Recognition of MoaE by a designed minibinder

The surface covered by this binder consists of an exposed β-strand, the helices on either side of it and the loops near its ends. It belongs to molybdenum cofactor biosynthesis protein MoaE from Nitrososphaeria. The 64-residue binder pairs its second strand with the target strand and lays its first helix alongside. All structures and effects described here come from computation, not from experiment.

Target sequence: MLEPGVYDKGEVKLPSVMSGLLSNLPIDAGAVMVFIGVAREIGKDDKKVIRVEIEAYDEHANRAIRKICDEVREKYKLSLARIYHLKGSFKIGEPMVFVVVAGRSRRQAYPALKEAIERYKKEPAMWKKEVYIDESWAWIKE

Starting binder sequence: SNYRISENAQKLLEEKREDLEELIRDLSEEFPGFEITADLFPPGEESVLGILDPINVEITAERV

Co-folded model of the target and the binder:
């Protein structure tokens, strides 16, 4: 199973994440939840987005992502927590991030997933660029 | 759902739904010990987790 961190677009795919996860899930894990963040069409100032470009400082982003996963796993007593964030160029509707939590039940998994999602948007050294239909662009803080 | 969803967003949602349905079917056949569901949230809708992101996918797998 891949280590949590930042990957180039195409290196991590949802079917492979799901198959690897369910094949290797600890027997005491009763519930798995996966969040998939996708590139959106409506961006800053309601401008129409044609693509999203994501850059990362890989060393920092990997450390931050691993820290989030470890802390969430321990805090919520999960069997596992994983974040796979992609970088590169994304058309609207393409996945940019996978957040995975697995625990005894939904009772642990729901709050853990919410915290992991809120933290991956802010803590890793990553930048999102929205490119608009009028050929302008902006860097977006989340 | 909001009536003002763009045609492009609606098309992308439909394509995502078809891909997702195929994935869930394949996973359910491979892993019959799990009940697997997916939810797709169009722009402007709040997910089950109370997260207001544009288009989200949430997949849940529970042992049966």
């Amino acid at each position: 199973m891949l280590e949590p961190g930042v990957y180039d677009k195409g290196e991590v795919k949802l079917p492979s994440v799901m198959s690897g996860l369910l094949s290797n899930l600890p027997i005491d894990a009763g519930a798995v939840m996966v969040f998939i963040g996708v590139a959106r069409e409506i961006g800053k100032d309601d401008k129409k987005v044609i693509r999203v470009e994501i850059e990362a400082y890989d060393e920092h982003a990997n450390r931050a992502i691993r820290k989030i996963c470890d802390e969430v796993r321990e805090k919520y007593k999960l069997s596992l927590a994983r974040i796979y964030h992609l970088k590169g160029s994304f058309k609207i509707g393409e996945p940019m991030v996978f957040v995975v939590v697995a625990g005894r039940s939904r009772r642990q998994a729901y709050p853990a997933l919410k915290e992991a999602i809120e933290r991956y948007k802010k803590e890793p050294a990553m930048w999102k660029k929205e490119v608009y239909i009028d050929e302008s662009w902006a860097w977006i803080k989340e | 759902s909001n009536y003002r969803i763009s045609e492009n967003a609606q098309k992308l949602l439909e394509e995502k739904r078809e891909d997702l349905e195929e994935l869930i079917r394949d996973l359910s056949e491979e892993f019959p010990g799990f009940e697997i569901t997916a939810d797709l949230f169009p722009p402007g809708e709040e997910s089950v987790l109370g997260i207001l992101d544009p288009i989200n996918v949430e997949i849940t797998a529970e042992r049966v």

At the outset, binder V57, I59, A61 and R63 form backbone hydrogen bonds with target I36, V34, V32 and G30, respectively. Each candidate is made from, and compared with, the best design so far, called the parent sequence. Substitutions are carried forward only when a candidate improves on it.

With I5L, the binder is predicted to hold the target about as firmly. Neither side chain makes a lasting contact from this loop, and the loss of a hydrogen bond between the backbone of binder A9 and target E41 has no evident cost.

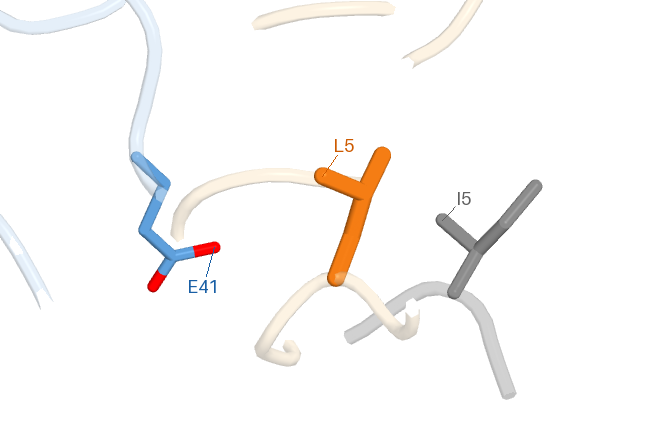
I5L near target E41, with the old side chain gray, the new one orange and target residues blue. The close-ups each come from a single predicted structure, whose polar contacts are dashed; the text follows the consensus of the predictions, so the two can differ.

According to the structural model, F31Y/E62W decreases binding. Tyrosine keeps the contacts with target S19, L22 and S23 and adds a hydrogen bond to the S19 backbone. Tryptophan still lies against target R106 but gives up glutamate's salt bridge to it and the contact with target A31. The salt bridge from binder D53 to target K121 also disappears. Lost charge pairing is a plausible cause, although neither substitution is tested alone.

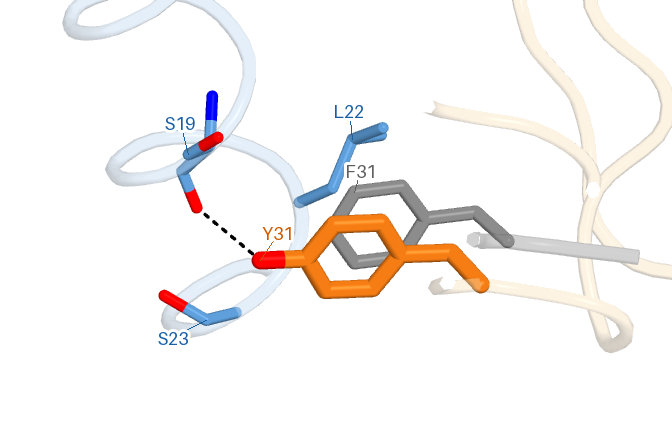
F31Y beside target S19, L22 and S23.

Candidate A61S is predicted to be affinity-lowering. Alanine pairs through its backbone with target V32, whereas the serine variant cannot be placed reliably. Serine could make the same backbone bond, so the difficulty may lie in burying a hydroxyl among nonpolar groups.

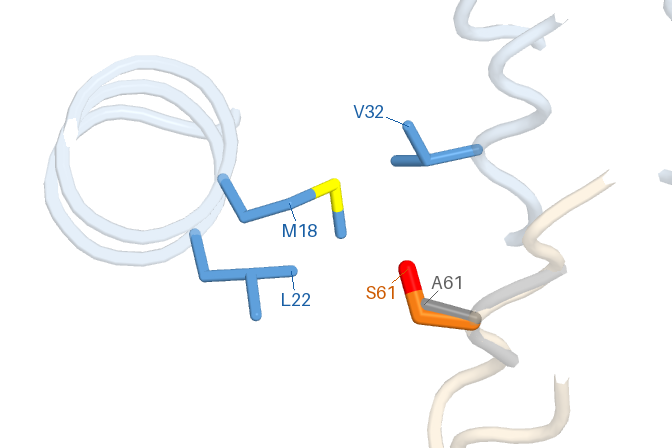
A61S with target M18, L22 and V32.

With S6N/L27Y, the modelled binder holds the target far less firmly. In the parent sequence, S6 hydrogen-bonds to target E41 and L27 rests on target M18. The candidate has no dependable bound structure, so a disturbed hydrogen bond and crowding by tyrosine remain only possibilities.

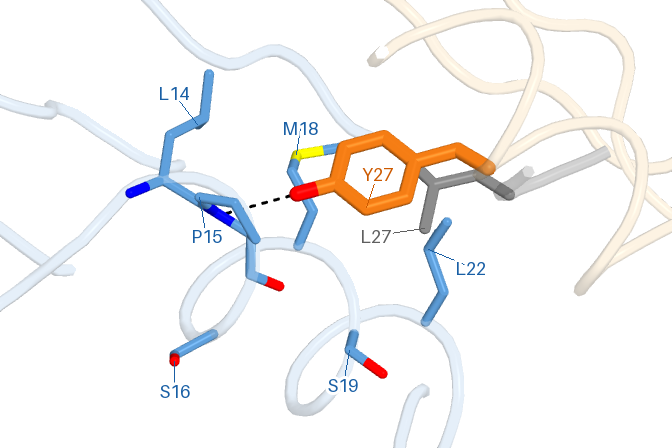
L27Y among target L14, P15, S16, M18, S19 and L22.

In the model, F34E/I59F greatly decreases binding. Binder F34 originally covers target L22 and L25, while I59 fits against target L14, M18 and I36. The new geometry is uncertain, but either a charge beside the leucines or a rigid ring in place of isoleucine could disrupt this hydrophobic region.

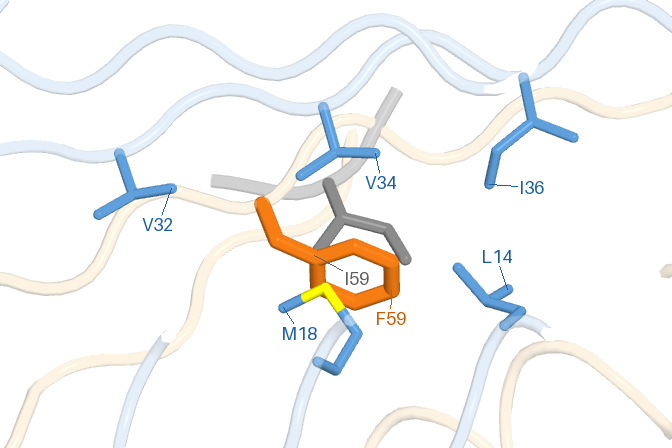
I59F overlaid on the parent's pose, with target L14, M18, V32, V34 and I36.

Candidate K16L/P54E is computed to be affinity-enhancing and becomes the parent sequence. Position 16 trades a hydrogen bond to the backbone of target G93 for nonpolar contact with target V38. At position 54, proline's contact with target R40 gives way to a salt bridge with target K121, previously the partner of binder D53, whose backbone now bonds to R40. Either substitution may supply the gain, which comes despite the like charge of target E142 near the new glutamate.

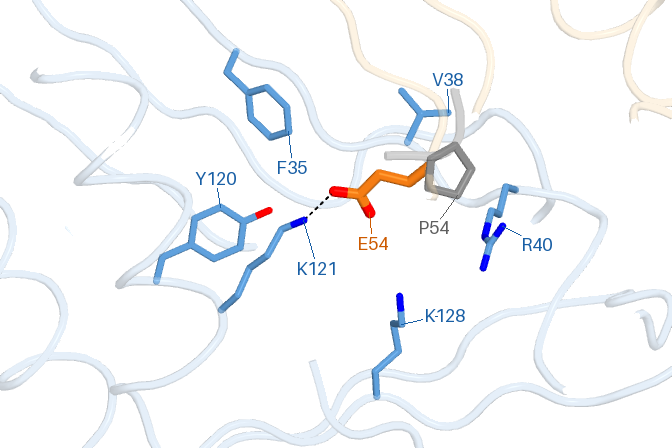
P54E with target F35, V38, R40, Y120, K121 and K128.

With I5L on this new background, the expected hold on the target is essentially unchanged. Leucine only grazes target E41, where isoleucine had no stable contact, consistent with a peripheral position.

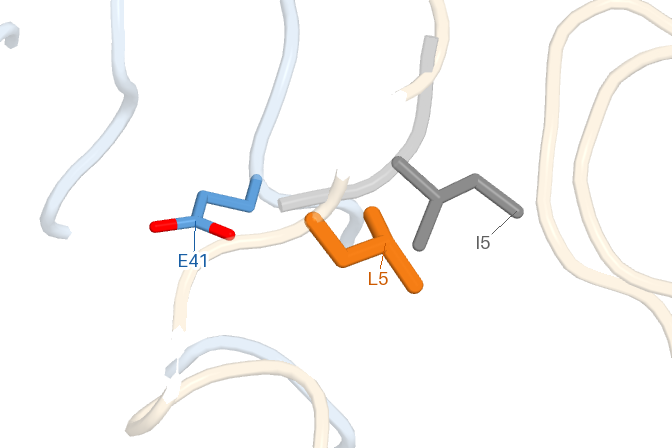
I5L beside target E41.

According to the model, A61Y sharply decreases binding. Tyrosine retains the backbone bond to target V32 and reaches target M18, L21 and L22, but binder I59 loses its contact with target L14. The ring may wedge the surfaces apart, making its own contacts at the expense of the neighbouring fit.

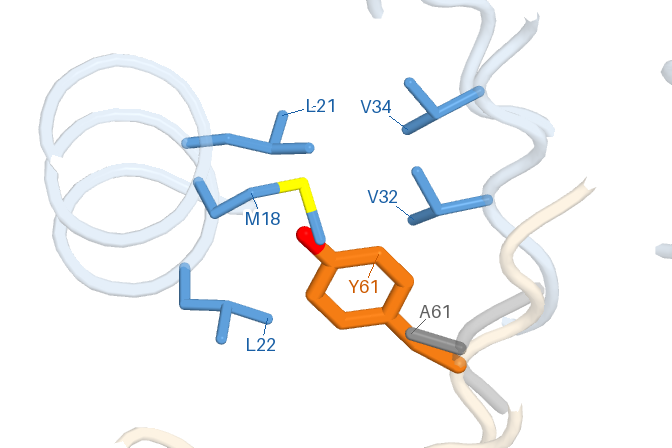
A61Y among target M18, L21, L22, V32 and V34.

Candidate L23N/A61F is predicted to lower affinity. Asparagine keeps leucine's contact with target P15 but not with L14. Phenylalanine meets target M18, L22 and V32, and binder I59 again leaves target L14. The two effects cannot be separated, but the serine, tyrosine and phenylalanine results together suggest that position 61 suits a side chain both small and nonpolar.

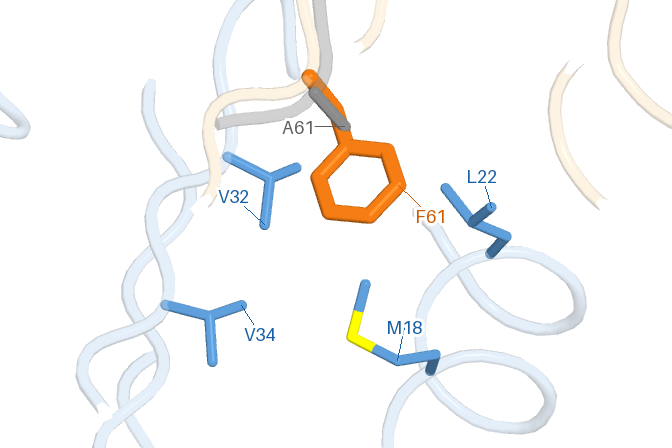
A61F with target M18, L22, V32 and V34.

With F41Y/T60V, the binder is expected to hold the target just as firmly. Neither aromatic residue at position 41 engages the target. Valine settles against target M33, which threonine only brushes, but the added contact brings no evident advantage.

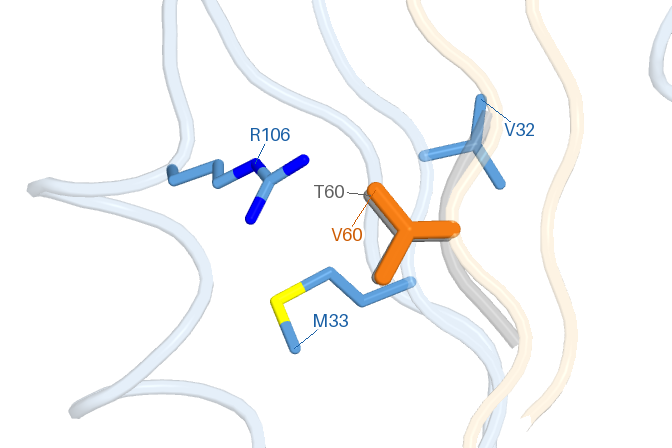
T60V near target V32, M33 and R106.

The model indicates that N56H greatly increases binding, and the substitution joins the parent sequence. Histidine, like asparagine, lies against target F35, and its ring may complement that aromatic surface better. Elsewhere, binder Y3 gains contact with target I42 and a hydrogen bond to the target E41 backbone, while binder I59 reaches target V34. The benefit belongs to this one substitution, though part of it may arise through these distant adjustments.

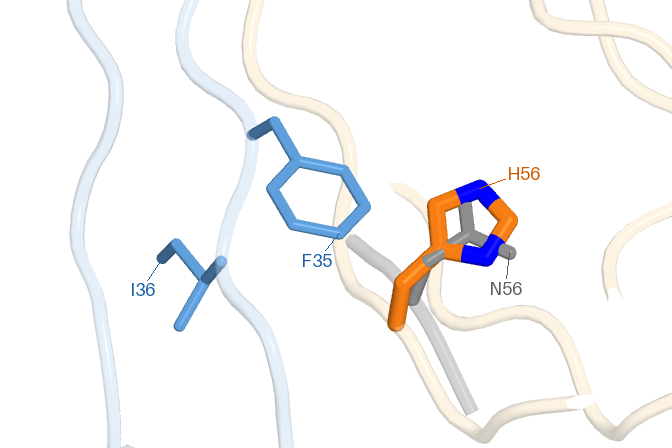
N56H beside target F35 and I36.

Candidate L20I is modelled as affinity-preserving. Both isomers merely skim target L14. New contacts from binder L52 to target F35 and from binder I59 to target I36 make no appreciable difference.

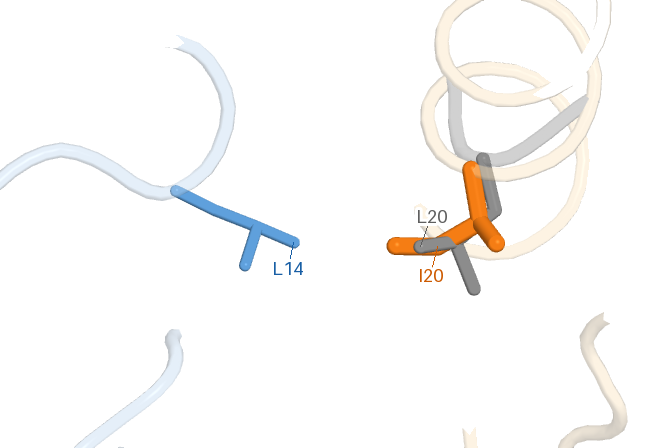
L20I near target L14.

With P42L/V48I, the binder is predicted to hold the target more firmly, and both substitutions are carried forward. Position 42 has no persistent contact before or after, and isoleucine rests on target Y110 as valine did. Binder E54 gains contact with target F35, while binder L49 loses target K114. Fuller coverage of the tyrosine or a reshaped loop could contribute, but the contacts do not settle the cause.

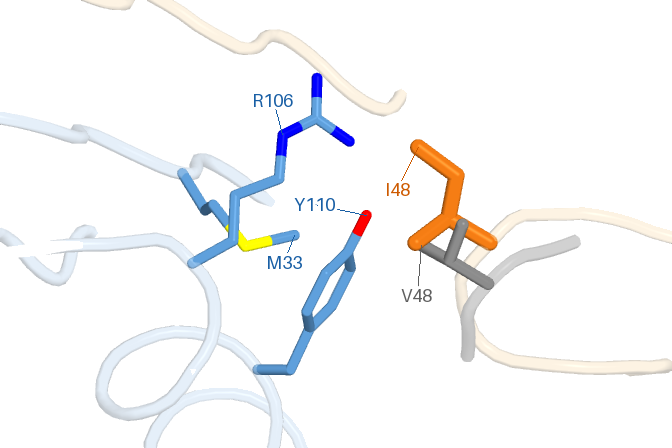
V48I with target M33, R106 and Y110.

In the structural model, L16F/T60V leaves binding about the same. Position 16 shifts from target V38 to P95, and valine touches target M33 more lightly than threonine now does. With binder L12 and L49 picking up target I92 and Y110, respectively, contact seems simply to be redistributed.

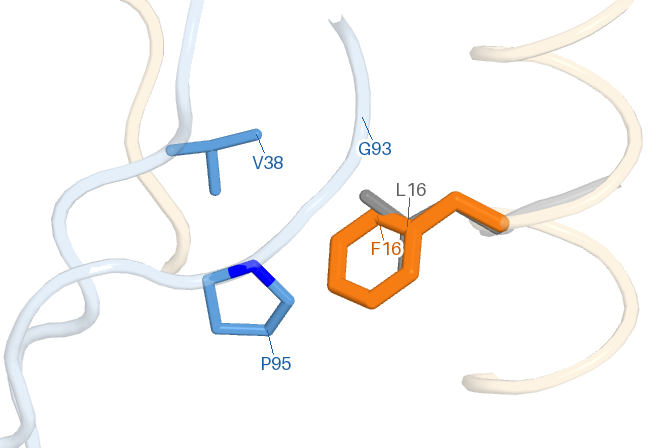
L16F near target V38, G93 and P95.

Candidate I59Q is computed to be strongly affinity-lowering. Isoleucine nestles against target L14, M18 and V34, whereas glutamine yields no trustworthy arrangement of the complex. This single substitution shows the importance of position 59, probably because an amide sheds water there without finding polar partners.

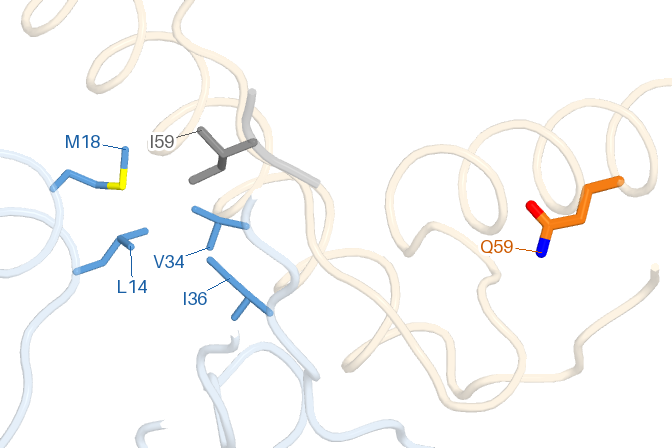
I59Q overlaid on the parent's pose, with target L14, M18, V34 and I36.

With I36A in its first strand, the modelled binder holds the target about as firmly. Isoleucine has only a glancing contact with target L22, which alanine gives up. That contact appears to contribute little.

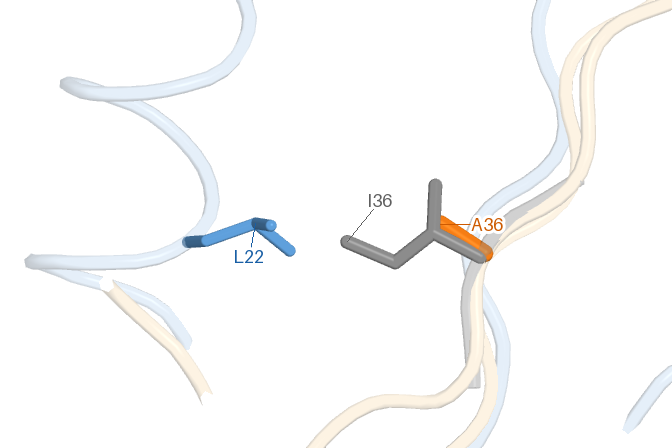
Binder I36A near target L22.

According to the model, L49M/R63K leaves binding largely unaffected. Methionine keeps target L113 and I117 and exchanges F35 for Y110 and K114. Lysine retains hydrogen bonds to the backbone of target I27 and A29, but lacks arginine's bonds to L25 and P26. Both substitutions conserve chemical character, which may explain the tolerance, although opposing effects could also cancel.

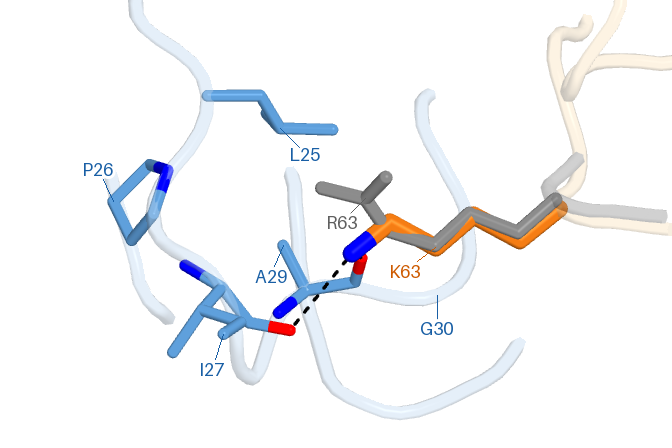
R63K with target L25, P26, I27, A29 and G30.

Candidate S1K/R4H is predicted to preserve affinity. Position 1 has no steady partner in either form, and histidine only brushes target E41 and I42, much as arginine brushed I42. Both positions seem marginal to recognition.

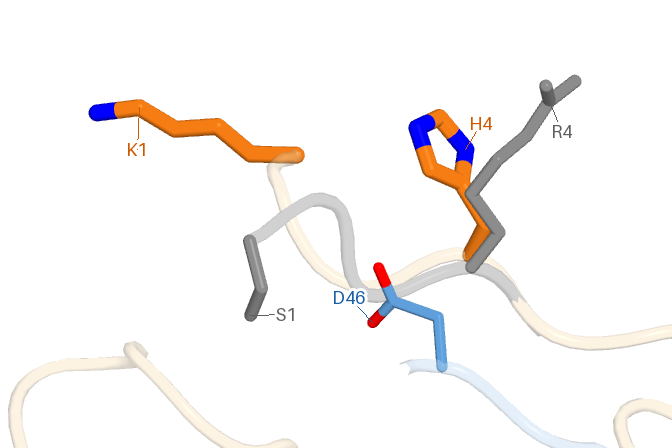
S1K and R4H with target D46.

The best design overall carries K16L/P42L/V48I/P54E/N56H. It is predicted to bind far better than the starting design, and its interface is modelled with confidence.

Final binder sequence: SNYRISENAQKLLEELREDLEELIRDLSEEFPGFEITADLFLPGEESILGILDEIHVEITAERV

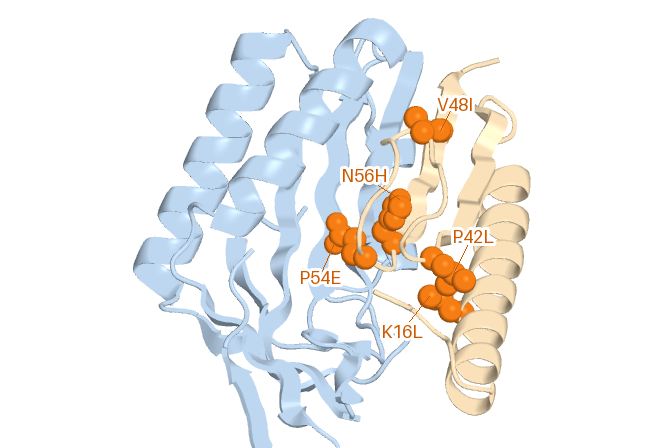
The final complex, with the target pale blue, the binder pale orange and side chains that differ from the start as orange spheres.

The predictions favor a binder that keeps its backbone pairing through positions 57, 59, 61 and 63 and flanks it with closely fitted nonpolar side chains. Isoleucine suits position 59, against target L14, M18 and V34, and alanine suits position 61. Binder L23, L27, F31 and F34 cover the adjoining stretch from target L14 to L25. Candidates that change them fare worse, though each also carries a second substitution.

Across the strand, the clearest preference is for histidine at position 56 against target F35. Binder L16 on target V38 with E54 near target K121 is favored as a pair, as is binder L42 with I48, the latter on target Y110. The better designs also retain a hydrophobic residue at 49, glutamate at 62 opposite target R106, and a long basic side chain at 63 that bonds to the target's loop backbone.

The models argue against polar residues at 59 or 61 and aromatic rings at 61, and less directly against a ring at 59 or loss of the charge at 62. The substitutions tried at peripheral binder positions 1, 4, 5, 20, 36 and 41 offer no clear predicted gain.